Student: The starting binder has several side chains gathered around one phenylalanine of the target. What are we looking at?

Tutor: That ring sits on a strand of a copper-binding protein, and the binder is a 78-residue minibinder. Nothing here is measured in a lab: every structure and every effect is a prediction.

Student: Here are the sequences.

Target: MINTIQAHVIGASRYSMDNGVKGAKVTIMQPSAQDNENQLGNQVSTMSAPYEILDQLHAFAPHMPCPLELDIEFRASGGKATMHVLAARKPSATGGQQQPASNGDKK

Starting binder: DLILAKTREDLLRFVESLYRALKEMAKEKPDPVIDRMLKELKEIYRELKRGSSPETIEKAQRQLTRIVIELLQFNDNN

Co-folded model of the target and the binder:
Amino acid sequence: MINTIQAHVIGASRYSMDNGVKGAKVTIMQPSAQDNENQLGNQVSTMSAPYEILDQLHAFAPHMPCPLELDIEFRASGGKATMHVLAARKPSATGGQQQPASNGDKK
Amino acid sequence: DLILAKTREDLLRFVESLYRALKEMAKEKPDPVIDRMLKELKEIYRELKRGSSPETIEKAQRQLTRIVIELLQFNDNN
Repeated sequence: MINTIQAHVIGASRYSMDNGVKGAKVTIMQPSAQDNENQLGNQVSTMSAPYEILDQLHAFAPHMPCPLELDIEFRASGGKATMHVLAARKPSATGGQQQPASNGDKK
Repeated sequence: DLILAKTREDLLRFVESLYRALKEMAKEKPDPVIDRMLKELKEIYRELKRGSSPETIEKAQRQLTRIVIELLQFNDNN
């Protein structure tokens, strides 16, 4: 089952190990919750992805960090529930995201 | 906002997909943090079934967003 999120993508990397295992990681950031006294600024998280996701992300690399729409799948594997990125694209114009951190930010 | 789902039906599907993944994780590796997330997802599901006011939908979206961020942080801490 595929769900769509919007996230600030910081970057991505892919790996190809000697044993033939391939994959990628997509790194995102989210602002710390205001009511969480144990966090400041932005928090960074990673999601798994197929090796080929970098082909879709390549066009966005000069603009990172940037908001992207990500199609994701929740997976249960190895005793973990993870988010796996299946596709990435430019945001549609309706979410709560108004701009990247810029001089025009309402804060 | 992290979660783009805006309708009651889209939020219910998102909750269901996350619940299924966490349920499978909990079967293999029980964890009290995951059990709490499962309980919270059940409550969000019930609230969405009960009503579809804009306030209910916005609250559910915020609650679901917090759970997703928490899962991402849980996975990073291994």

How do they meet?

Tutor: The binder's first helix lays Phe14, Leu18 and Ala21 against that ring, the target's Phe74. Its third helix reaches the target's Ala81 and Met83, and its N-terminal loop runs beside the target's Gln6. Each step makes swaps in the incumbent, the best binder so far.

Student: What does Asp1→Ser do?

Tutor: Computed binding goes up, and Ser1 is carried forward. Both versions of this loop residue only graze the target's Gln6. The swap removes a negative charge, but the contacts don't explain the gain.

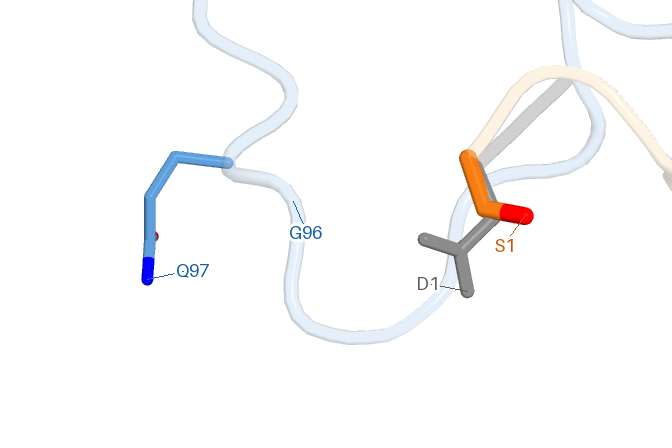
Asp1→Ser near the target's Gly96 and Gln97, with the old side chain gray, the new one orange and target residues blue. Each close-up shows one of several predicted models, with close polar atoms joined by dashes; the text goes by what most predictions agree on, which may be fewer bonds.

Student: And Ser17→Lys, in the first helix?

Tutor: It is predicted to bind far more weakly, so the incumbent stays. Serine hydrogen-bonds to the target's Asn3 and rests against Met1; lysine keeps only the Met1 contact. The binder's Ala21 also leaves the target's Phe74. Lysine probably fits poorly where a short side chain reaches its partner easily.

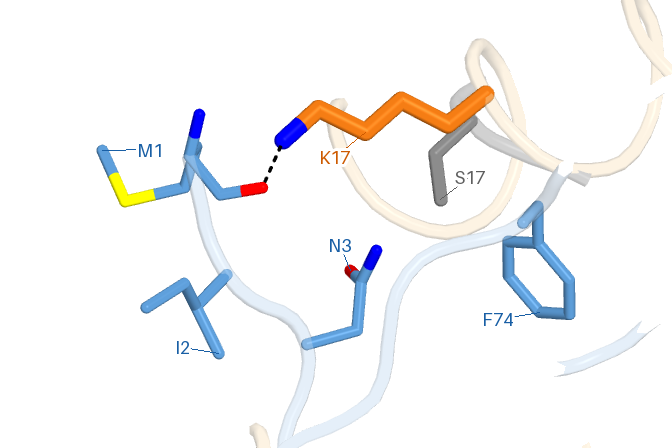
Ser17→Lys with the target's Met1, Ile2, Asn3 and Phe74.

Student: What about Gln73→Glu, in the third helix?

Tutor: That ranks higher and becomes the incumbent. Glutamine only brushes the target's Gln39 and Gln43, whereas glutamate lies against Gln39 and hydrogen-bonds to Asn36 and the backbone of Ala33. A carboxylate is a good acceptor, which may suit this amide-rich patch. Meanwhile the binder's Ile3 takes over from Leu2 in backbone pairing with the target's Gln6.

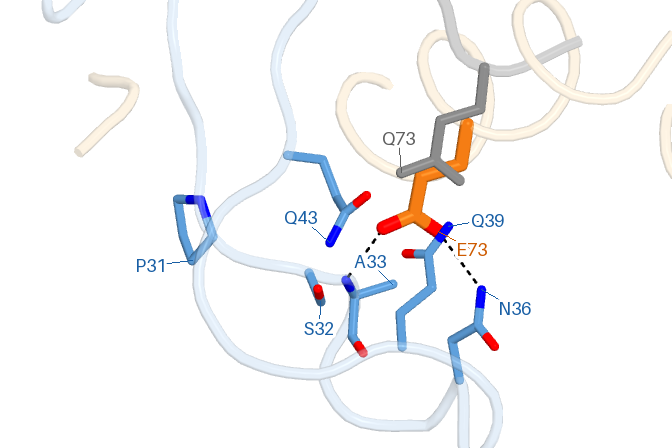
Gln73→Glu with the target's Ala33, Asn36, Gln39 and Gln43.

Student: Suppose we combine Leu4→Phe, Leu18→Asn and Asn77→Glu.

Tutor: Computed binding goes down sharply, and none is kept. Position 4 still touches the target's Ile5, and position 77 loses a faint contact with its Gln39. Asn18 still meets the target's Phe74, but offers a polar amide in place of hydrocarbon. That is a plausible cause, though three simultaneous swaps leave it unproven.

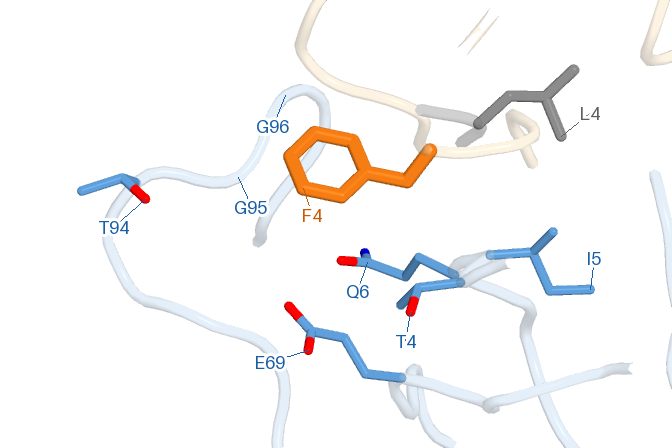
Leu4→Phe with target residues including Thr4, Ile5, Gln6 and Glu69.

Student: Then what does Leu18→Lys do alone?

Tutor: It is predicted to be strongly deleterious and is dropped. Leucine sits against the target's Phe74; with lysine, the binder has no reliable placement, so there are no new contacts to read. The likely trouble is the cost of burying a charge in a hydrophobic contact.

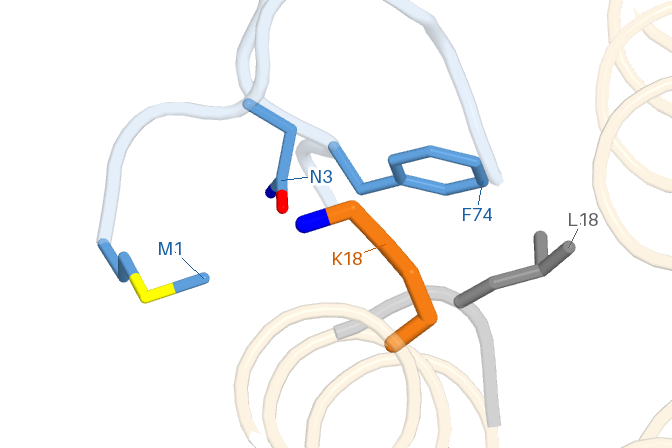
Leu18→Lys with the target's Met1, Asn3 and Phe74.

Student: And Leu18→Met?

Tutor: Computed binding is essentially unchanged, so leucine stays. Methionine covers the target's Phe74 as leucine does. Both are nonpolar and similar in size, which suggests that those properties count for more than leucine's exact shape.

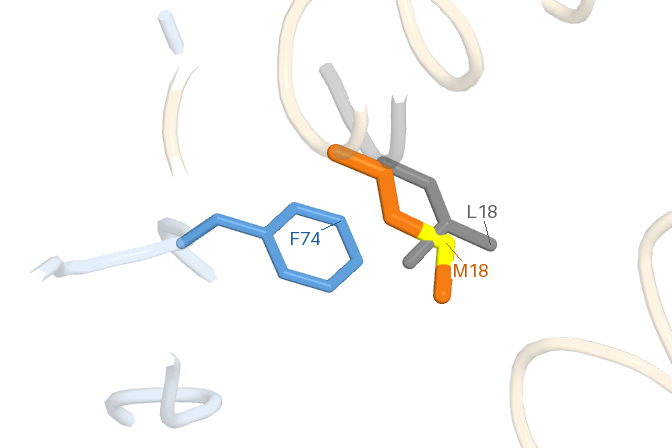
Leu18→Met with the target's Phe74.

Student: How about Ser17→Asp, Leu18→Met and Glu24→Arg together?

Tutor: The set is predicted to be neutral, and the incumbent holds. Asp17 keeps the hydrogen bond to the target's Asn3, while trading contact with Phe74 for Met1. The binder's Met18 stays on the ring. Position 24 leans on the target's Ala76 with either charge, perhaps because the contact uses the side chain's carbon stem.

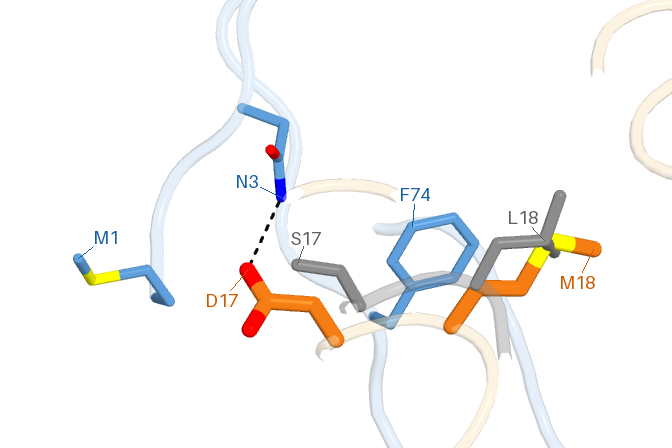
Ser17→Asp and Leu18→Met with the target's Met1, Asn3 and Phe74.

Student: What happens with Ala5→Leu, in the N-terminal loop?

Tutor: The design ranks much lower and is set aside. Alanine grazes the target's Thr4, and leucine does little more, grazing Asn3 too. But backbone pairing with the target's Gln6 slips from the binder's Ile3 back to Leu2, and the binder's Phe14 loses a backbone hydrogen bond with the target's Asn3. The extra bulk may displace the loop.

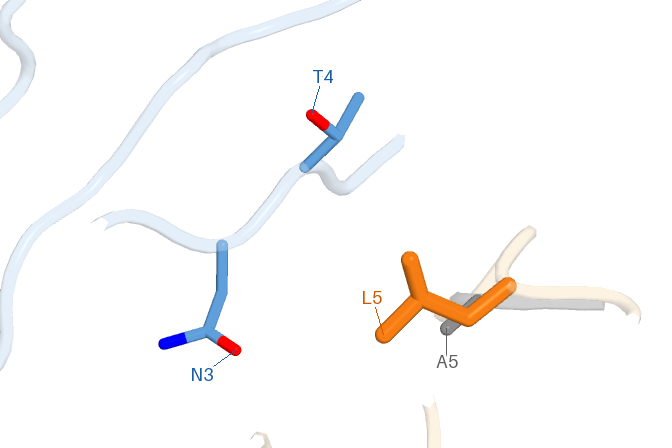
Ala5→Leu with the target's Asn3 and Thr4.

Student: And Leu2→Ile with Glu24→Arg and Met25→Ala?

Tutor: This one is predicted to bind more tightly, and all three swaps enter the incumbent. Ile2 loosens leucine's contact with the target's Ile5, and Arg24 still rests on the target's Ala76. Where Met25 touches the target's Lys80 and Ala81, Ala25 touches Gly79 and Lys80, and the binder's Leu22 now reaches Ala81. A smaller residue may let the helix settle against this loop and strand, but no swap can be credited separately.

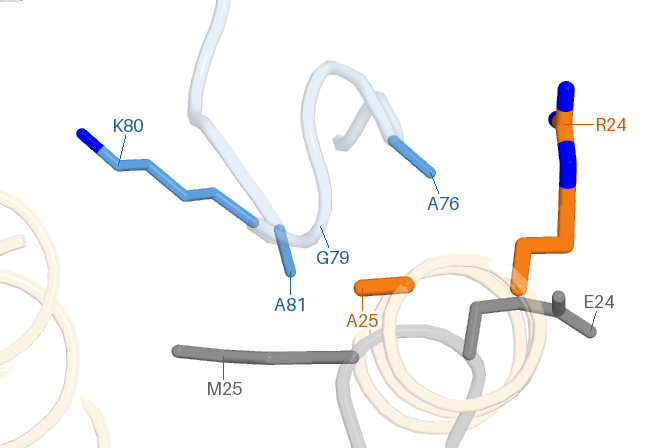
Met25→Ala and Glu24→Arg with the target's Ala76, Gly79, Lys80 and Ala81.

Student: What of Asn75→Asp, in the third helix?

Tutor: Computed binding goes down, so asparagine remains. It lies against the target's Lys80, makes a backbone hydrogen bond with it, and bonds to the backbone of Ala81. Aspartate loses all that and only skims the target's Thr46 and Thr82. The shapes are alike, but aspartate's side chain cannot donate a hydrogen bond, which probably matters here.

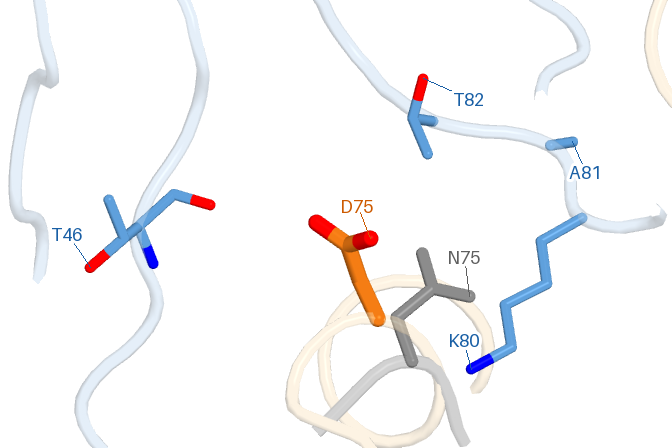
Asn75→Asp with the target's Thr46, Lys80, Ala81 and Thr82.

Student: How does Lys29→Arg fare, in the loop after the first helix?

Tutor: It ranks about level and isn't adopted. Lysine hardly reaches the target's Gly79, while arginine hydrogen-bonds to the backbone of Gly78. At the rim of an interface, such a bond may simply replace one with water.

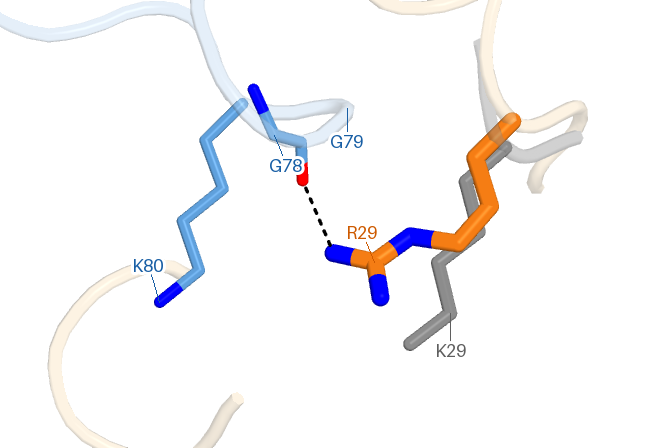
Lys29→Arg with the target's Gly78, Gly79 and Lys80.

Student: What about Phe14→Leu, Ser17→Asp and Leu38→Ile?

Tutor: Together they are predicted to be deleterious, leaving the incumbent in place. Leu14 still touches the target's Asn3 and Phe74, but loses Ile5 and the backbone bond with Asn3. Asp17 keeps its own bond to that asparagine, and position 38, in the second helix, has no lasting target contact either way. Since Asp17 is tolerated in an earlier combination, the missing ring at 14 is the likelier cause, though it isn't isolated.

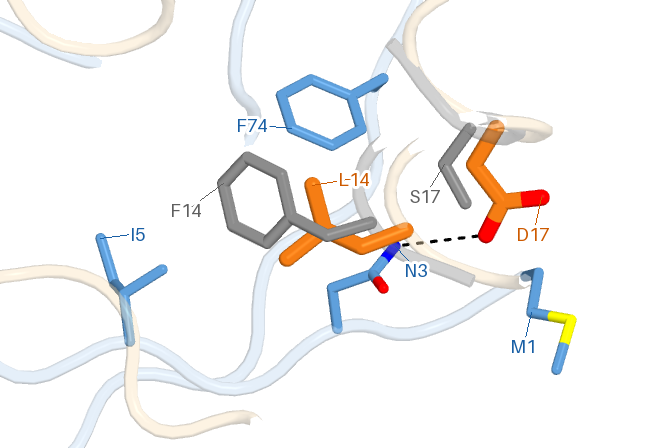
Phe14→Leu and Ser17→Asp with the target's Met1, Asn3, Ile5 and Phe74.

Student: And Ala25→Gln, Lys29→Thr and Leu71→Phe?

Tutor: That design is predicted to bind more weakly and is not kept. Gln25 adds a hydrogen bond to the backbone of the target's Ala81, and Phe71 spreads from that alanine onto the target's Phe74 and Thr82. Thr29 has no stable contact. However, the binder's Leu22 leaves Ala81, and its Glu28 loses a bond to the target's Gly79 backbone. The larger side chains may be crowding out their neighbours.

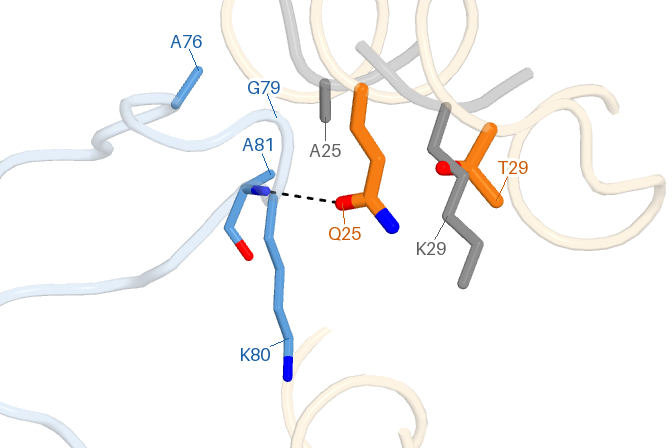
Ala25→Gln and Lys29→Thr with the target's Ala76, Gly79, Lys80 and Ala81.

Student: What do Phe14→Thr, Leu18→Ile and Ala25→Gly give?

Tutor: They rank lower, and the incumbent stands. Thr14 adds a hydrogen bond to the target's Asn3 but gives up Ile5 and Phe74. Ile18 stays on the ring, while Gly25 retains only faint contact with the target's Gly79 and Lys80. Lost nonpolar packing could explain it, as could glycine's tendency to destabilize a helix.

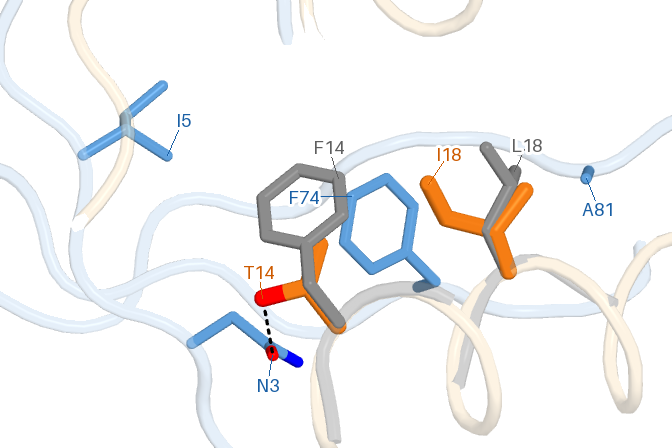
Phe14→Thr and Leu18→Ile with the target's Asn3, Ile5, Phe74 and Ala81.

Student: How about Ser17→Arg, Glu28→Asp and Leu71→Val?

Tutor: Computed binding goes down, so these are discarded. Arg17 keeps the bond to the target's Asn3 and adds one to the backbone of Ile2. Asp28 still bonds to the target's Gly78 and Gly79, and Val71 still touches its Ala81. Yet the binder's Arg13, Phe14 and Ala21 each lose a contact. As with lysine, a long side chain at 17 may disturb the helix's seating, though the other swaps could contribute.

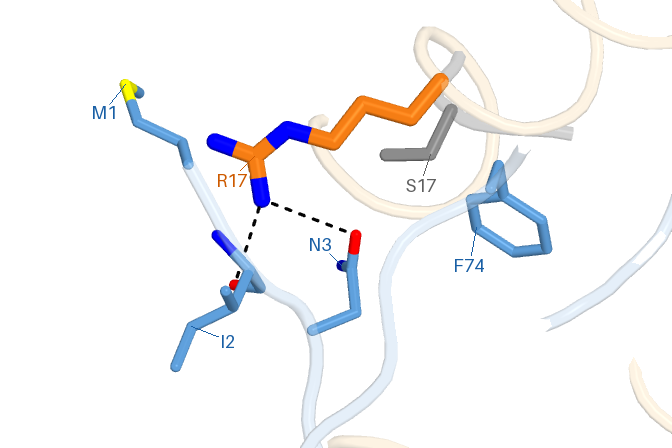
Ser17→Arg with the target's Met1, Ile2, Asn3 and Phe74.

Student: And Gly51→Ser?

Tutor: It is predicted to be neutral, and glycine stays. Neither residue holds a contact with the target from this loop. The binder's Arg24 slips off the target's Ala76, with no evident cost.

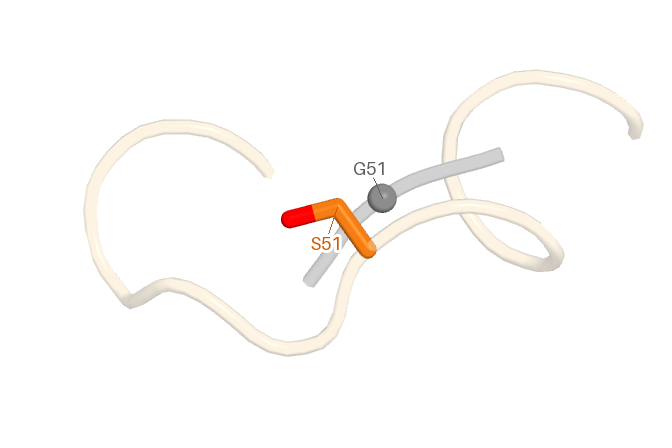
Gly51→Ser, with no target residue close enough to be drawn.

Student: Which design comes out best overall?

Tutor: The one carrying Asp1→Ser, Leu2→Ile, Glu24→Arg, Met25→Ala and Gln73→Glu. It ranks far above the start, and its interface is predicted with confidence.

Final binder: SIILAKTREDLLRFVESLYRALKRAAKEKPDPVIDRMLKELKEIYRELKRGSSPETIEKAQRQLTRIVIELLEFNDNN

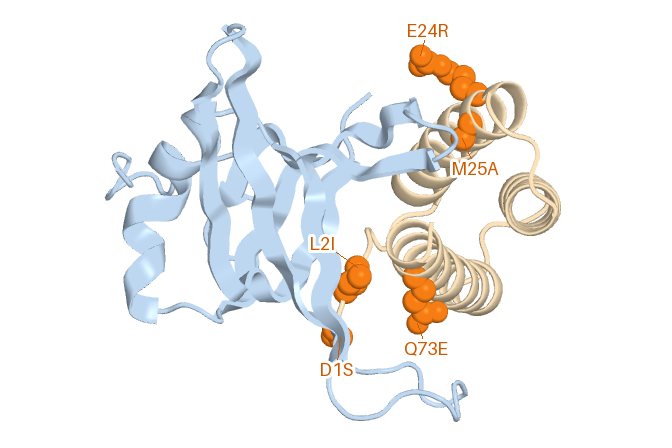
The final complex, with the target pale blue, the binder pale orange and side chains that differ from the start as orange spheres.

Student: So what does this target want from a binder?

Tutor: The predictions favor nonpolar cover for the target's Phe74: leucine or methionine at binder position 18, and probably an aromatic ring at 14, which also reaches the target's Ile5. They favor a short hydrogen-bonding residue such as serine at 17, facing the target's Asn3. Asn75 suits the backbone of the target's Lys80 and Ala81, and Glu73 suits the polar patch around its Gln39. Alanine at 25, with Leu22 and Leu71 nearby, appears to fit well, though that evidence comes from combined swaps. In the N-terminal loop, they favor Ser1 and a small residue at 5, with Ile3 paired to the target's Gln6.

They disfavor lysine at 17 or 18, leucine at 5 and aspartate at 75, and less certainly arginine at 17 and asparagine at 18. An added hydrogen bond is no guarantee of better predicted binding, particularly at the rim or where it costs existing packing.